# An antibody Fv against a bacterial 4Fe-4S dicluster domain-containing protein

Target, a 4Fe-4S dicluster domain-containing protein: MKHIIVKPESCTGCRLCQLTCSAQNFRLNTHKSARVGIVPRFPEGYFEVHLCNQCGVCQSACLVEAILVDANGAYVIDDSKCIDCGACVDSCPQKAIFRSPASPHPYMCNLCGACVPNCAAQALSWEEER

Starting Fv, numbered sequentially along each chain: VH: QVQLQQSGAELVRPGTSVKISCKASGYTSDYYLIGWVKQRPGHGLEWIGDIYLPSSKTNYNEKFKGKATLTADTSSSTAYMQLSSLTSEDSAVYFCATRRSRASYWGQGTTLTVSS VL: DIQMTQSSSSFSVSLGDRTTITCKASEDIYNVLAWFQQKPGNAPRLLISGASRLQTGVPSRFSGSGSGKDYTLSITSLQTEDVATYYCQQHFNHRWTFGGGTKLEIK

Predicted structure:
Amino acid sequence: MKHIIVKPESCTGCRLCQLTCSAQNFRLNTHKSARVGIVPRFPEGYFEVHLCNQCGVCQSACLVEAILVDANGAYVIDDSKCIDCGACVDSCPQKAIFRSPASPHPYMCNLCGACVPNCAAQALSWEEER
Amino acid sequence: QVQLQQSGAELVRPGTSVKISCKASGYTSDYYLIGWVKQRPGHGLEWIGDIYLPSSKTNYNEKFKGKATLTADTSSSTAYMQLSSLTSEDSAVYFCATRRSRASYWGQGTTLTVSS
Amino acid sequence: DIQMTQSSSSFSVSLGDRTTITCKASEDIYNVLAWFQQKPGNAPRLLISGASRLQTGVPSRFSGSGSGKDYTLSITSLQTEDVATYYCQQHFNHRWTFGGGTKLEIK
Repeated sequence: MKHIIVKPESCTGCRLCQLTCSAQNFRLNTHKSARVGIVPRFPEGYFEVHLCNQCGVCQSACLVEAILVDANGAYVIDDSKCIDCGACVDSCPQKAIFRSPASPHPYMCNLCGACVPNCAAQALSWEEER
Repeated sequence: QVQLQQSGAELVRPGTSVKISCKASGYTSDYYLIGWVKQRPGHGLEWIGDIYLPSSKTNYNEKFKGKATLTADTSSSTAYMQLSSLTSEDSAVYFCATRRSRASYWGQGTTLTVSS
Repeated sequence: DIQMTQSSSSFSVSLGDRTTITCKASEDIYNVLAWFQQKPGNAPRLLISGASRLQTGVPSRFSGSGSGKDYTLSITSLQTEDVATYYCQQHFNHRWTFGGGTKLEIK
């Protein structure tokens, strides 16, 4: 039920969240396979943070019902069902479904949380419980 | 490339049934969705339903429930559409189709003529 | 069901001109929209998926745009082989619906 909160105005563009995510999820030392996107916007000089917010639009776009919700509330693509049609990538309002050589199919945030303690600017945090 | 080959044209009498096949060949995975589309002259394209292979799970346009029955044979990569209780309104070209990220594959169409 | 409306049923356009075809959804479809080209006697051909993603083998003079409920197919520098009927199609919530089609003719 916990969600990761994004405060993009706090992001400095350091990409440590991307490096941590790639290491945790793919055992790769690169920002390019991460489940979070950091996009610089010029000339404005800010960063967009593209992270799944569990809205479920991708599940509705999927032609083959390959997108499931796991025990953590994360949307997960079942690689055994995916036909690589791209509908989920195209439909995501957060632009937070990614492709890379690390996976034959698209992927998005799995709510592992590895990025949160590594964001010194606190642009990423867990939802506060009261 | 994936190719979809449909069965040939049918001329049938009202009140009978017909079964149209759609065989997938070429580069395919074990998992794909076959959709069925009706086209009458002057009426555009109308979605009938789809079937997911290998589970044979179906999804129908409500208008075609009771008219169309979708089945599949996963071992031969063939989808089938049966149309029942045929009337002149069922005379049309019927297409099967599937889609990949950067490509669309359509069968050549099957012309069904229902006449007395 | 989500209705897809193509307001123009036909256009007459000169060779080499730019033209646009519009499609309106009855509710937000989150870019789950495709454009098809169909010539008489042939199956439809997918041109654009995801509202703007050009398909393999489709000339770059075709482009798609839009979001929400409003979508556009553009053809720059119209060629004789572009004379066809064009359909939009959505599949949001696993319910496929087509627009009524727009026939493109040469003046």

All structures, and all effects of substitutions on binding, were computed rather than measured.

## The third loops of both chains

The first candidate carried heavy-chain S101Q in CDR-H3, where serine had made a backbone hydrogen bond with target Asp84 and rested against Cys85. The substitution was predicted to boost binding and was kept. Gln101 bonded to the backbone of target Ile83 instead, suggesting that the loop had settled differently.

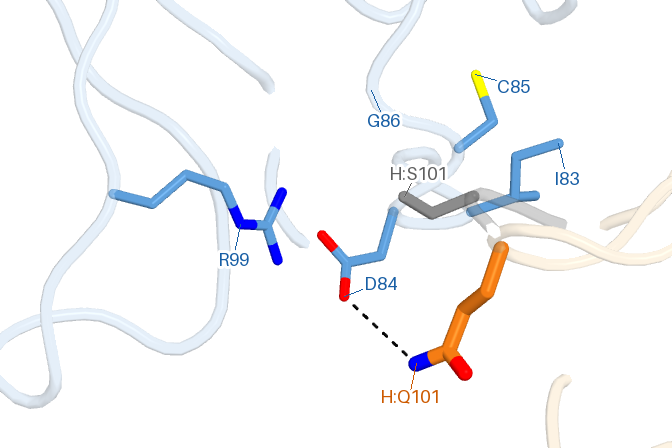
Heavy-chain S101Q near target Ile83, Asp84 and Cys85, with the old side chain gray, the new one orange and target residues blue. These views use one predicted model apiece and draw its polar contacts as dashes; a bond that most other predictions lack is treated as absent in the text.

Heavy-chain R99G removed a CDR-H3 side chain that lay against target Leu63. Predicted binding fell sharply relative to the best design so far, and arginine stayed. The complex could not be modelled reliably; glycine may have left a cavity or made the loop too flexible.

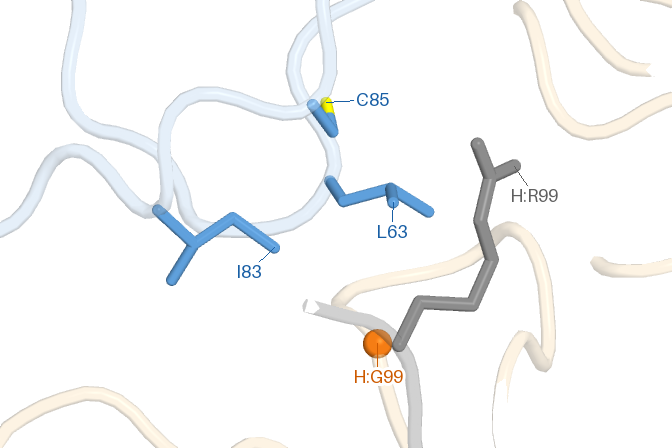
Heavy-chain R99G, overlaid on the earlier design's pose, with target Leu63, Ile83 and Cys85.

Heavy-chain R100Y came together with light-chain H94K in CDR-L3. The arginine had leaned on target Ile83, while the histidine only grazed Ser60, Cys62, Leu63 and Glu65. The pair boosted computed binding, and both were carried forward. Tyr100 hardly reached target Ile83, but Lys94 lay against Glu65. Their opposite charges may have helped, although neither substitution was tested alone.

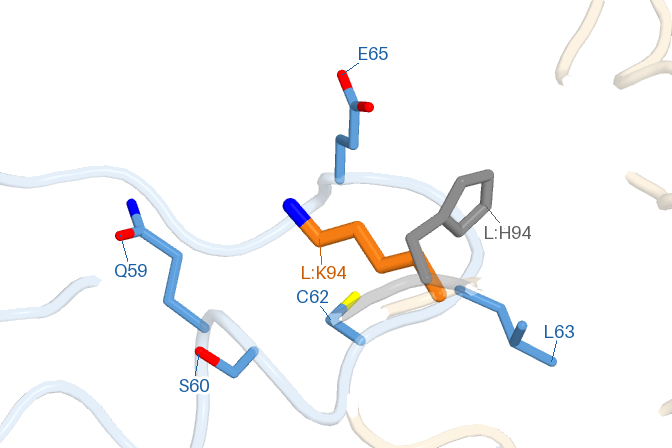
Light-chain H94K beside target Ser60, Cys62, Leu63 and Glu65.

Heavy-chain Q101S restored serine where glutamine had bonded, backbone to backbone, with target Ile83. Binding was predicted to hold steady, and Gln101 remained. Serine made the same bond, which needs no particular side chain. Heavy-chain Tyr52 gained a hydrogen bond to the target's Val64 backbone, while light-chain His91 and Lys94 lost contacts with Ala61 and Glu65. Glutamine's earlier advantage apparently depended on the surrounding sequence.

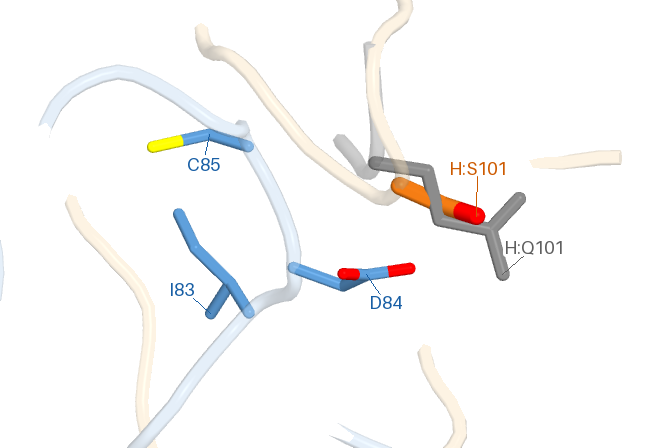
Heavy-chain Q101S alongside target Ile83, Asp84 and Cys85.

## The first loops of both chains

Light-chain Y30D replaced a CDR-L1 tyrosine nestled against target Val57, Ser91 and Pro93. It was predicted to diminish binding greatly and was dropped. No dependable arrangement of the complex emerged. A short, charged side chain probably suited this largely nonpolar patch poorly, since a carboxylate is costly to remove from water.

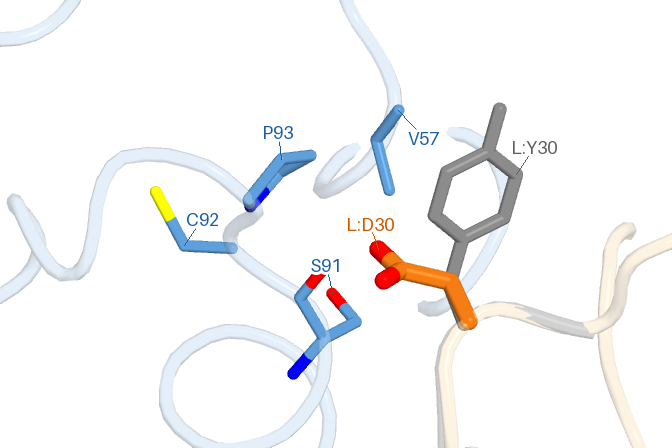
Light-chain Y30D, superimposed on the earlier design's pose, near target Val57, Ser91 and Pro93.

The next candidate combined light-chain Y30D, at that same patch, with heavy-chain Y31H in CDR-H1, where tyrosine touched target Ser80. Modelled binding was far weaker, and neither was retained. The binder again could not be placed with confidence. Because Y30D alone had caused a large loss, the histidine's effect remained unknown.

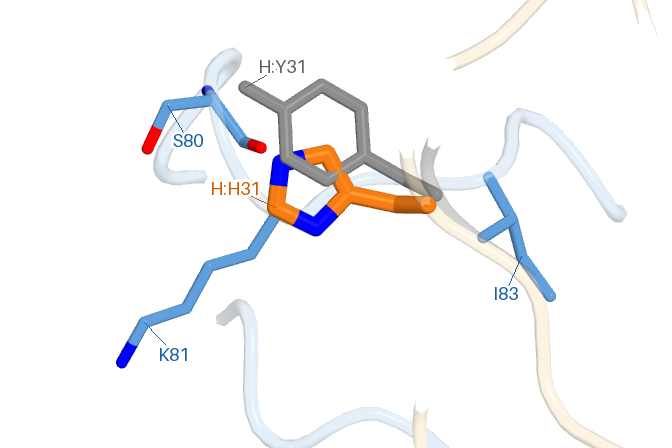
Heavy-chain Y31H, overlaid on the earlier design's pose, with target Ser80, Lys81 and Ile83.

Heavy-chain Y31L exchanged the same tyrosine beside target Ser80 for leucine. With a predicted boost in binding, this became the best design so far. Leu31 settled against target Lys81, where its compact, branched side chain may have suited the hydrocarbon portion of the lysine.

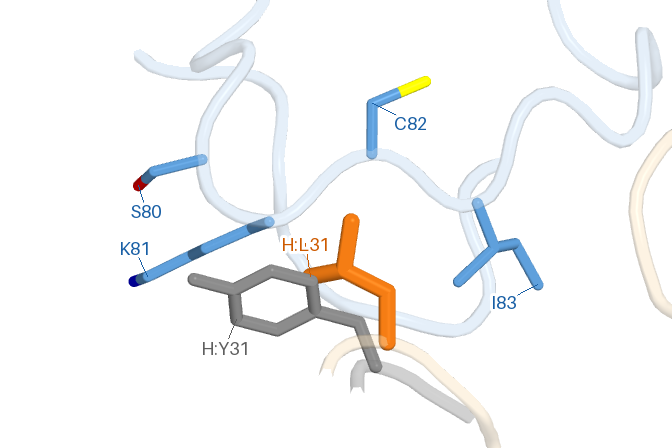
Heavy-chain Y31L next to target Ser80, Lys81, Cys82 and Ile83.

## Around target Asp84 and Asp90

Heavy-chain R102S altered a CDR-H3 arginine that formed a salt bridge with target Asp84 and touched Cys85 and the target's own Arg99. Predicted binding was essentially preserved, and arginine stayed. Serine merely brushed target Asp84 and Cys85. Losing the salt bridge may have been offset by relief of the repulsion between the two arginines.

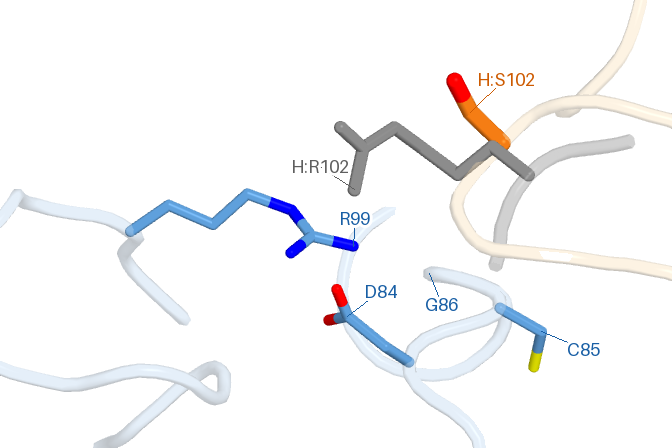
Heavy-chain R102S among target Asp84, Cys85, Gly86 and Arg99.

Heavy-chain R102L replaced that salt-bridging arginine alongside light-chain G50P in CDR-L2, where glycine skimmed target Asp90. Together they severely diminished computed binding and were discarded. Leu102 met target Gly86 and Pro50 pressed against Asp90, while light-chain His91 lost its hydrogen bond to Ala61. Proline may have strained a backbone suited to glycine, but its effect could not be separated from the leucine's.

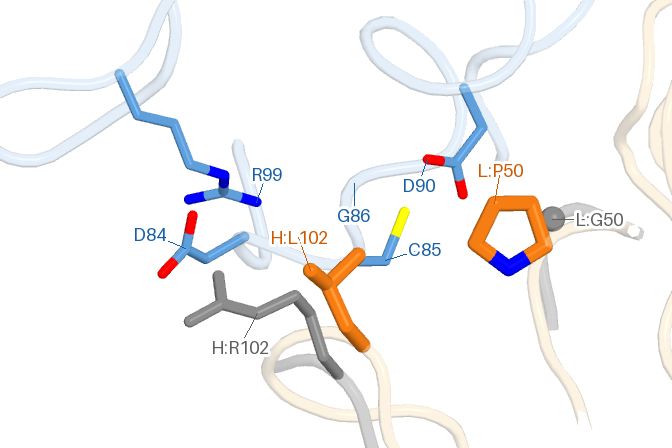
Heavy-chain R102L and light-chain G50P with target Asp84, Gly86, Asp90 and Arg99.

## The light chain along target Val57 to Glu65

Light-chain Y30V put valine in place of the ring covering target Val57, Ser91 and Pro93. Little change in binding was predicted, so tyrosine was retained. Valine made only glancing contact with Val57, and CDR-H3 shifted its backbone bonding from target Ile83 to Asp84 and Cys85. Set beside Y30D, this suggested that nonpolar character mattered more than the ring itself.

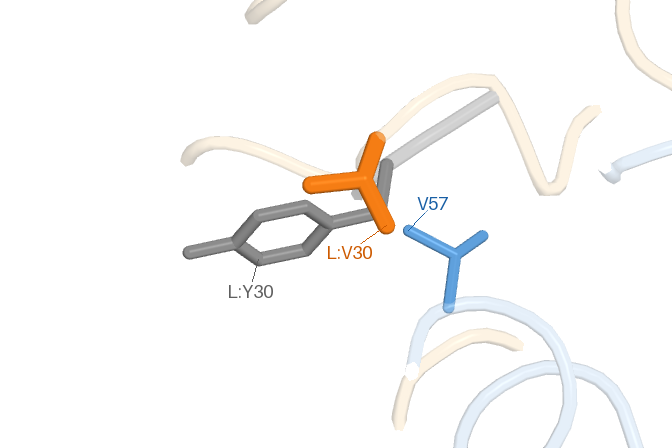
Light-chain Y30V near target Val57, with the old binder superimposed on the new pose.

Light-chain H91Q and N93Q changed CDR-L3 together. His91 had bonded to the backbone of target Ala61 and touched Leu63; Asn93 had held Ser60 through backbone and additional hydrogen bonding. Expected binding stayed about level, and neither was adopted. Gln91 still touched Leu63 and Gln93 kept the backbone bond to Ser60, so the lost polar contacts seemed dispensable in this setting.

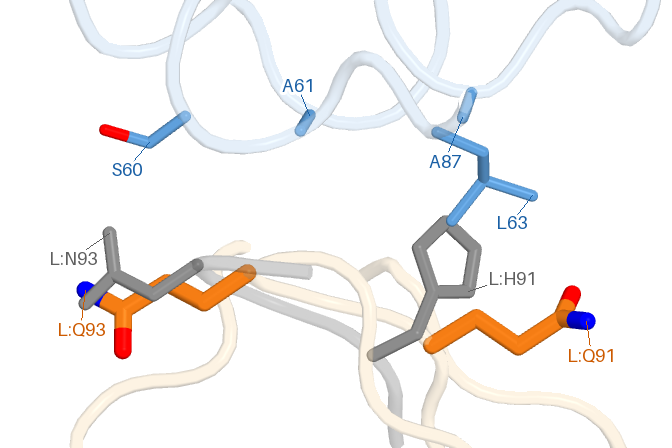
Light-chain H91Q and N93Q beside target Ser60, Ala61 and Leu63.

Light-chain K94T shortened the side chain lying against target Glu65. This was predicted to diminish binding, and lysine stayed. Threonine no longer reached Glu65 and only grazed Ser60, Cys62 and Leu63, while light-chain Phe92 lost contact with Val57. Length, positive charge or both probably mattered at position 94.

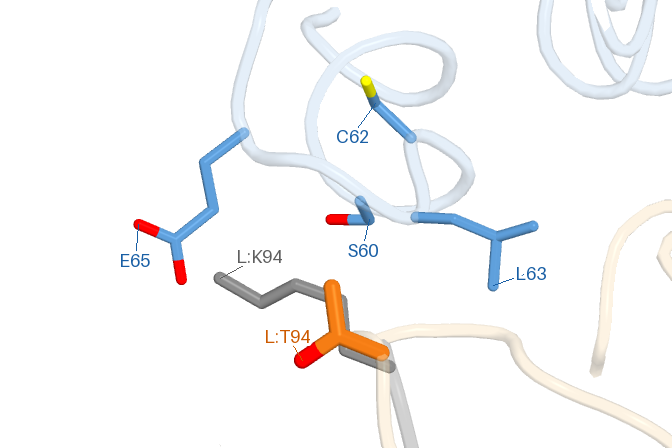
Light-chain K94T with target Ser60, Cys62, Leu63 and Glu65.

## CDR-H3 and the light-chain loops

Heavy-chain R99Y replaced an arginine that by then hydrogen-bonded to the backbone of target Cys85. The calculations indicated a boost in binding, and tyrosine was carried forward. Yet it made only faint contact with target Leu63, Ile83 and Cys85, and light-chain hydrogen bonds to Ser60 and Ala61 disappeared. The contacts did not explain the gain, although the contrast with glycine suggested that bulk here supported the loop.

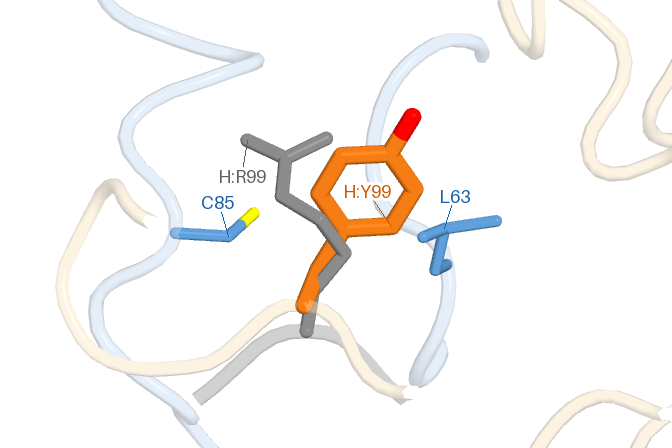
Heavy-chain R99Y near target Leu63 and Cys85.

Heavy-chain Y100G was paired with light-chain F92V. The tyrosine had just brushed target Ile83, whereas the CDR-L3 phenylalanine covered Val57, Ser60 and Ala61. Predicted binding dropped steeply, and both rings were retained. Gly100 made only marginal contacts, Val92 scarcely reached Ser60, and light-chain Tyr30 lost target Ser91 and Pro93. Uncovering the target helix was a plausible cause, but a looser CDR-H3 could also have contributed.

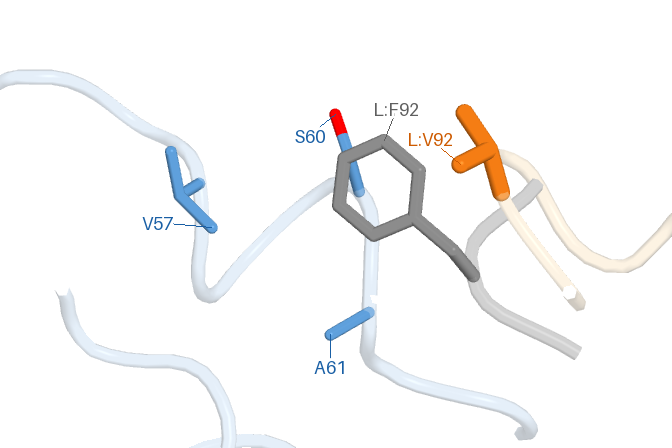
Light-chain F92V facing target Val57, Ser60 and Ala61.

Light-chain G50S added a small polar side chain where glycine lay at the edge of target Asp90. It diminished modelled binding and was set aside. Serine did hydrogen-bond to Asp90, but CDR-H3 lost its backbone bonds with target Ile83 and Asp84. As with the proline-containing candidate, filling this space may have disturbed the wider fit.

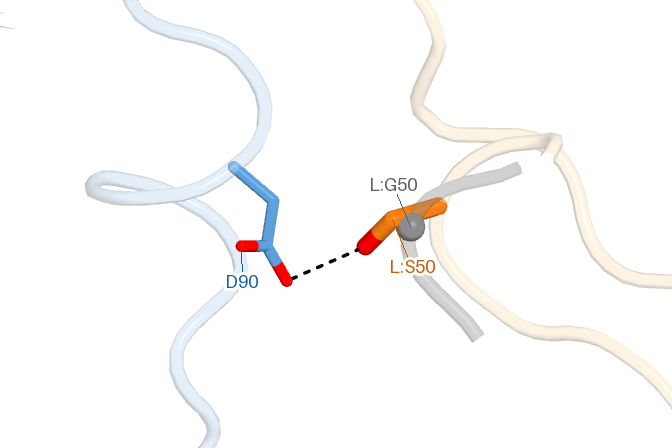
Light-chain G50S next to target Asp90.

Light-chain K94R exchanged the lysine touching target Cys62 and Glu65 for another long cation. Binding was predicted to be much the same, so lysine remained. Arginine formed a salt bridge with Glu65, bonded to the Gln59 backbone and reached Leu63. These additions brought no evident benefit, perhaps because lysine already supplied the useful reach and charge.

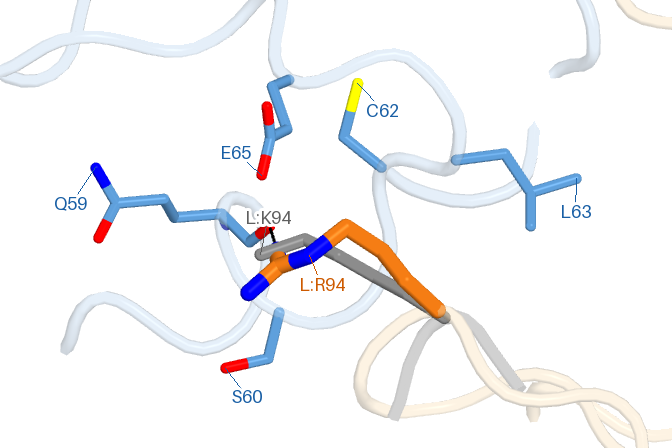
Light-chain K94R among target Gln59, Cys62, Leu63 and Glu65.

Heavy-chain Y99F and light-chain Y30S replaced two tyrosines, the former lightly touching target Leu63, Ile83 and Cys85, the latter seated on Val57, Ser91 and Pro93. The combination was predicted to diminish binding and was not kept. Phe99 settled against Leu63, while Ser30 only skimmed Val57, Asp90 and Ser91. Losing nonpolar surface at position 30 would fit the earlier candidates, though Y99F was never tested alone.

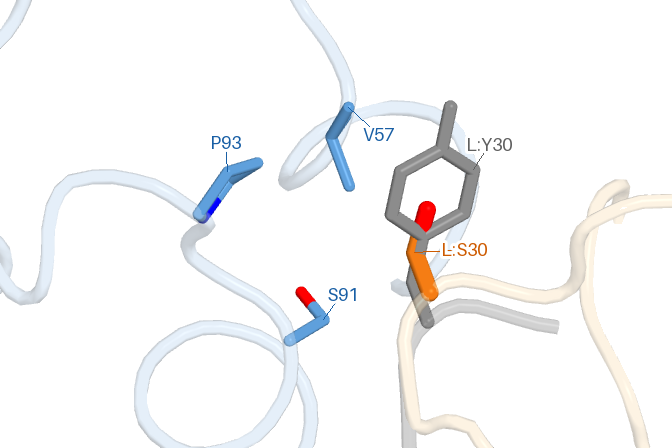
Light-chain Y30S beside target Val57, Ser91 and Pro93.

## The interface as a whole

The best design overall carried heavy-chain Y31L, R99Y, R100Y and S101Q with light-chain H94K. It was predicted to bind far better than the starting Fv, and its interface was modelled with confidence.

Final sequence: VH: QVQLQQSGAELVRPGTSVKISCKASGYTSDLYLIGWVKQRPGHGLEWIGDIYLPSSKTNYNEKFKGKATLTADTSSSTAYMQLSSLTSEDSAVYFCATYYQRASYWGQGTTLTVSS VL: DIQMTQSSSSFSVSLGDRTTITCKASEDIYNVLAWFQQKPGNAPRLLISGASRLQTGVPSRFSGSGSGKDYTLSITSLQTEDVATYYCQQHFNKRWTFGGGTKLEIK

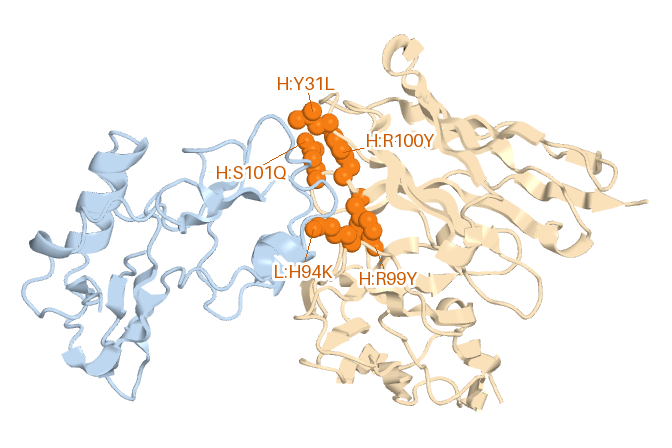
The whole final complex, with the target pale blue, the binder pale orange and side chains that differ from the start as orange spheres.

In the heavy chain, the predictions favored leucine at position 31, which finally lay against target Ser80, and a bulky residue at 99, preferably tyrosine. Positions 101 and 102 paired with the backbone of target Ile83 and Asp84, and each tolerated serine once Tyr100 and light-chain Lys94 were present. Heavy-chain Leu33 and Tyr52 covered target Leu63, Val64 and Lys81, while heavy-chain Lys57 and light-chain Arg53 formed salt bridges with Glu65 and Asp90; these binder positions were never varied.

In the light chain, the predictions favored nonpolar surface at position 30 against target Val57, glycine at 50, and a long cation at 94 beside target Glu65. They argued against aspartate at light-chain 30, serine at 50, threonine at 94 and glycine at heavy-chain 99. They also favored keeping the rings of light-chain Phe92 and heavy-chain Tyr100, although these were only removed together.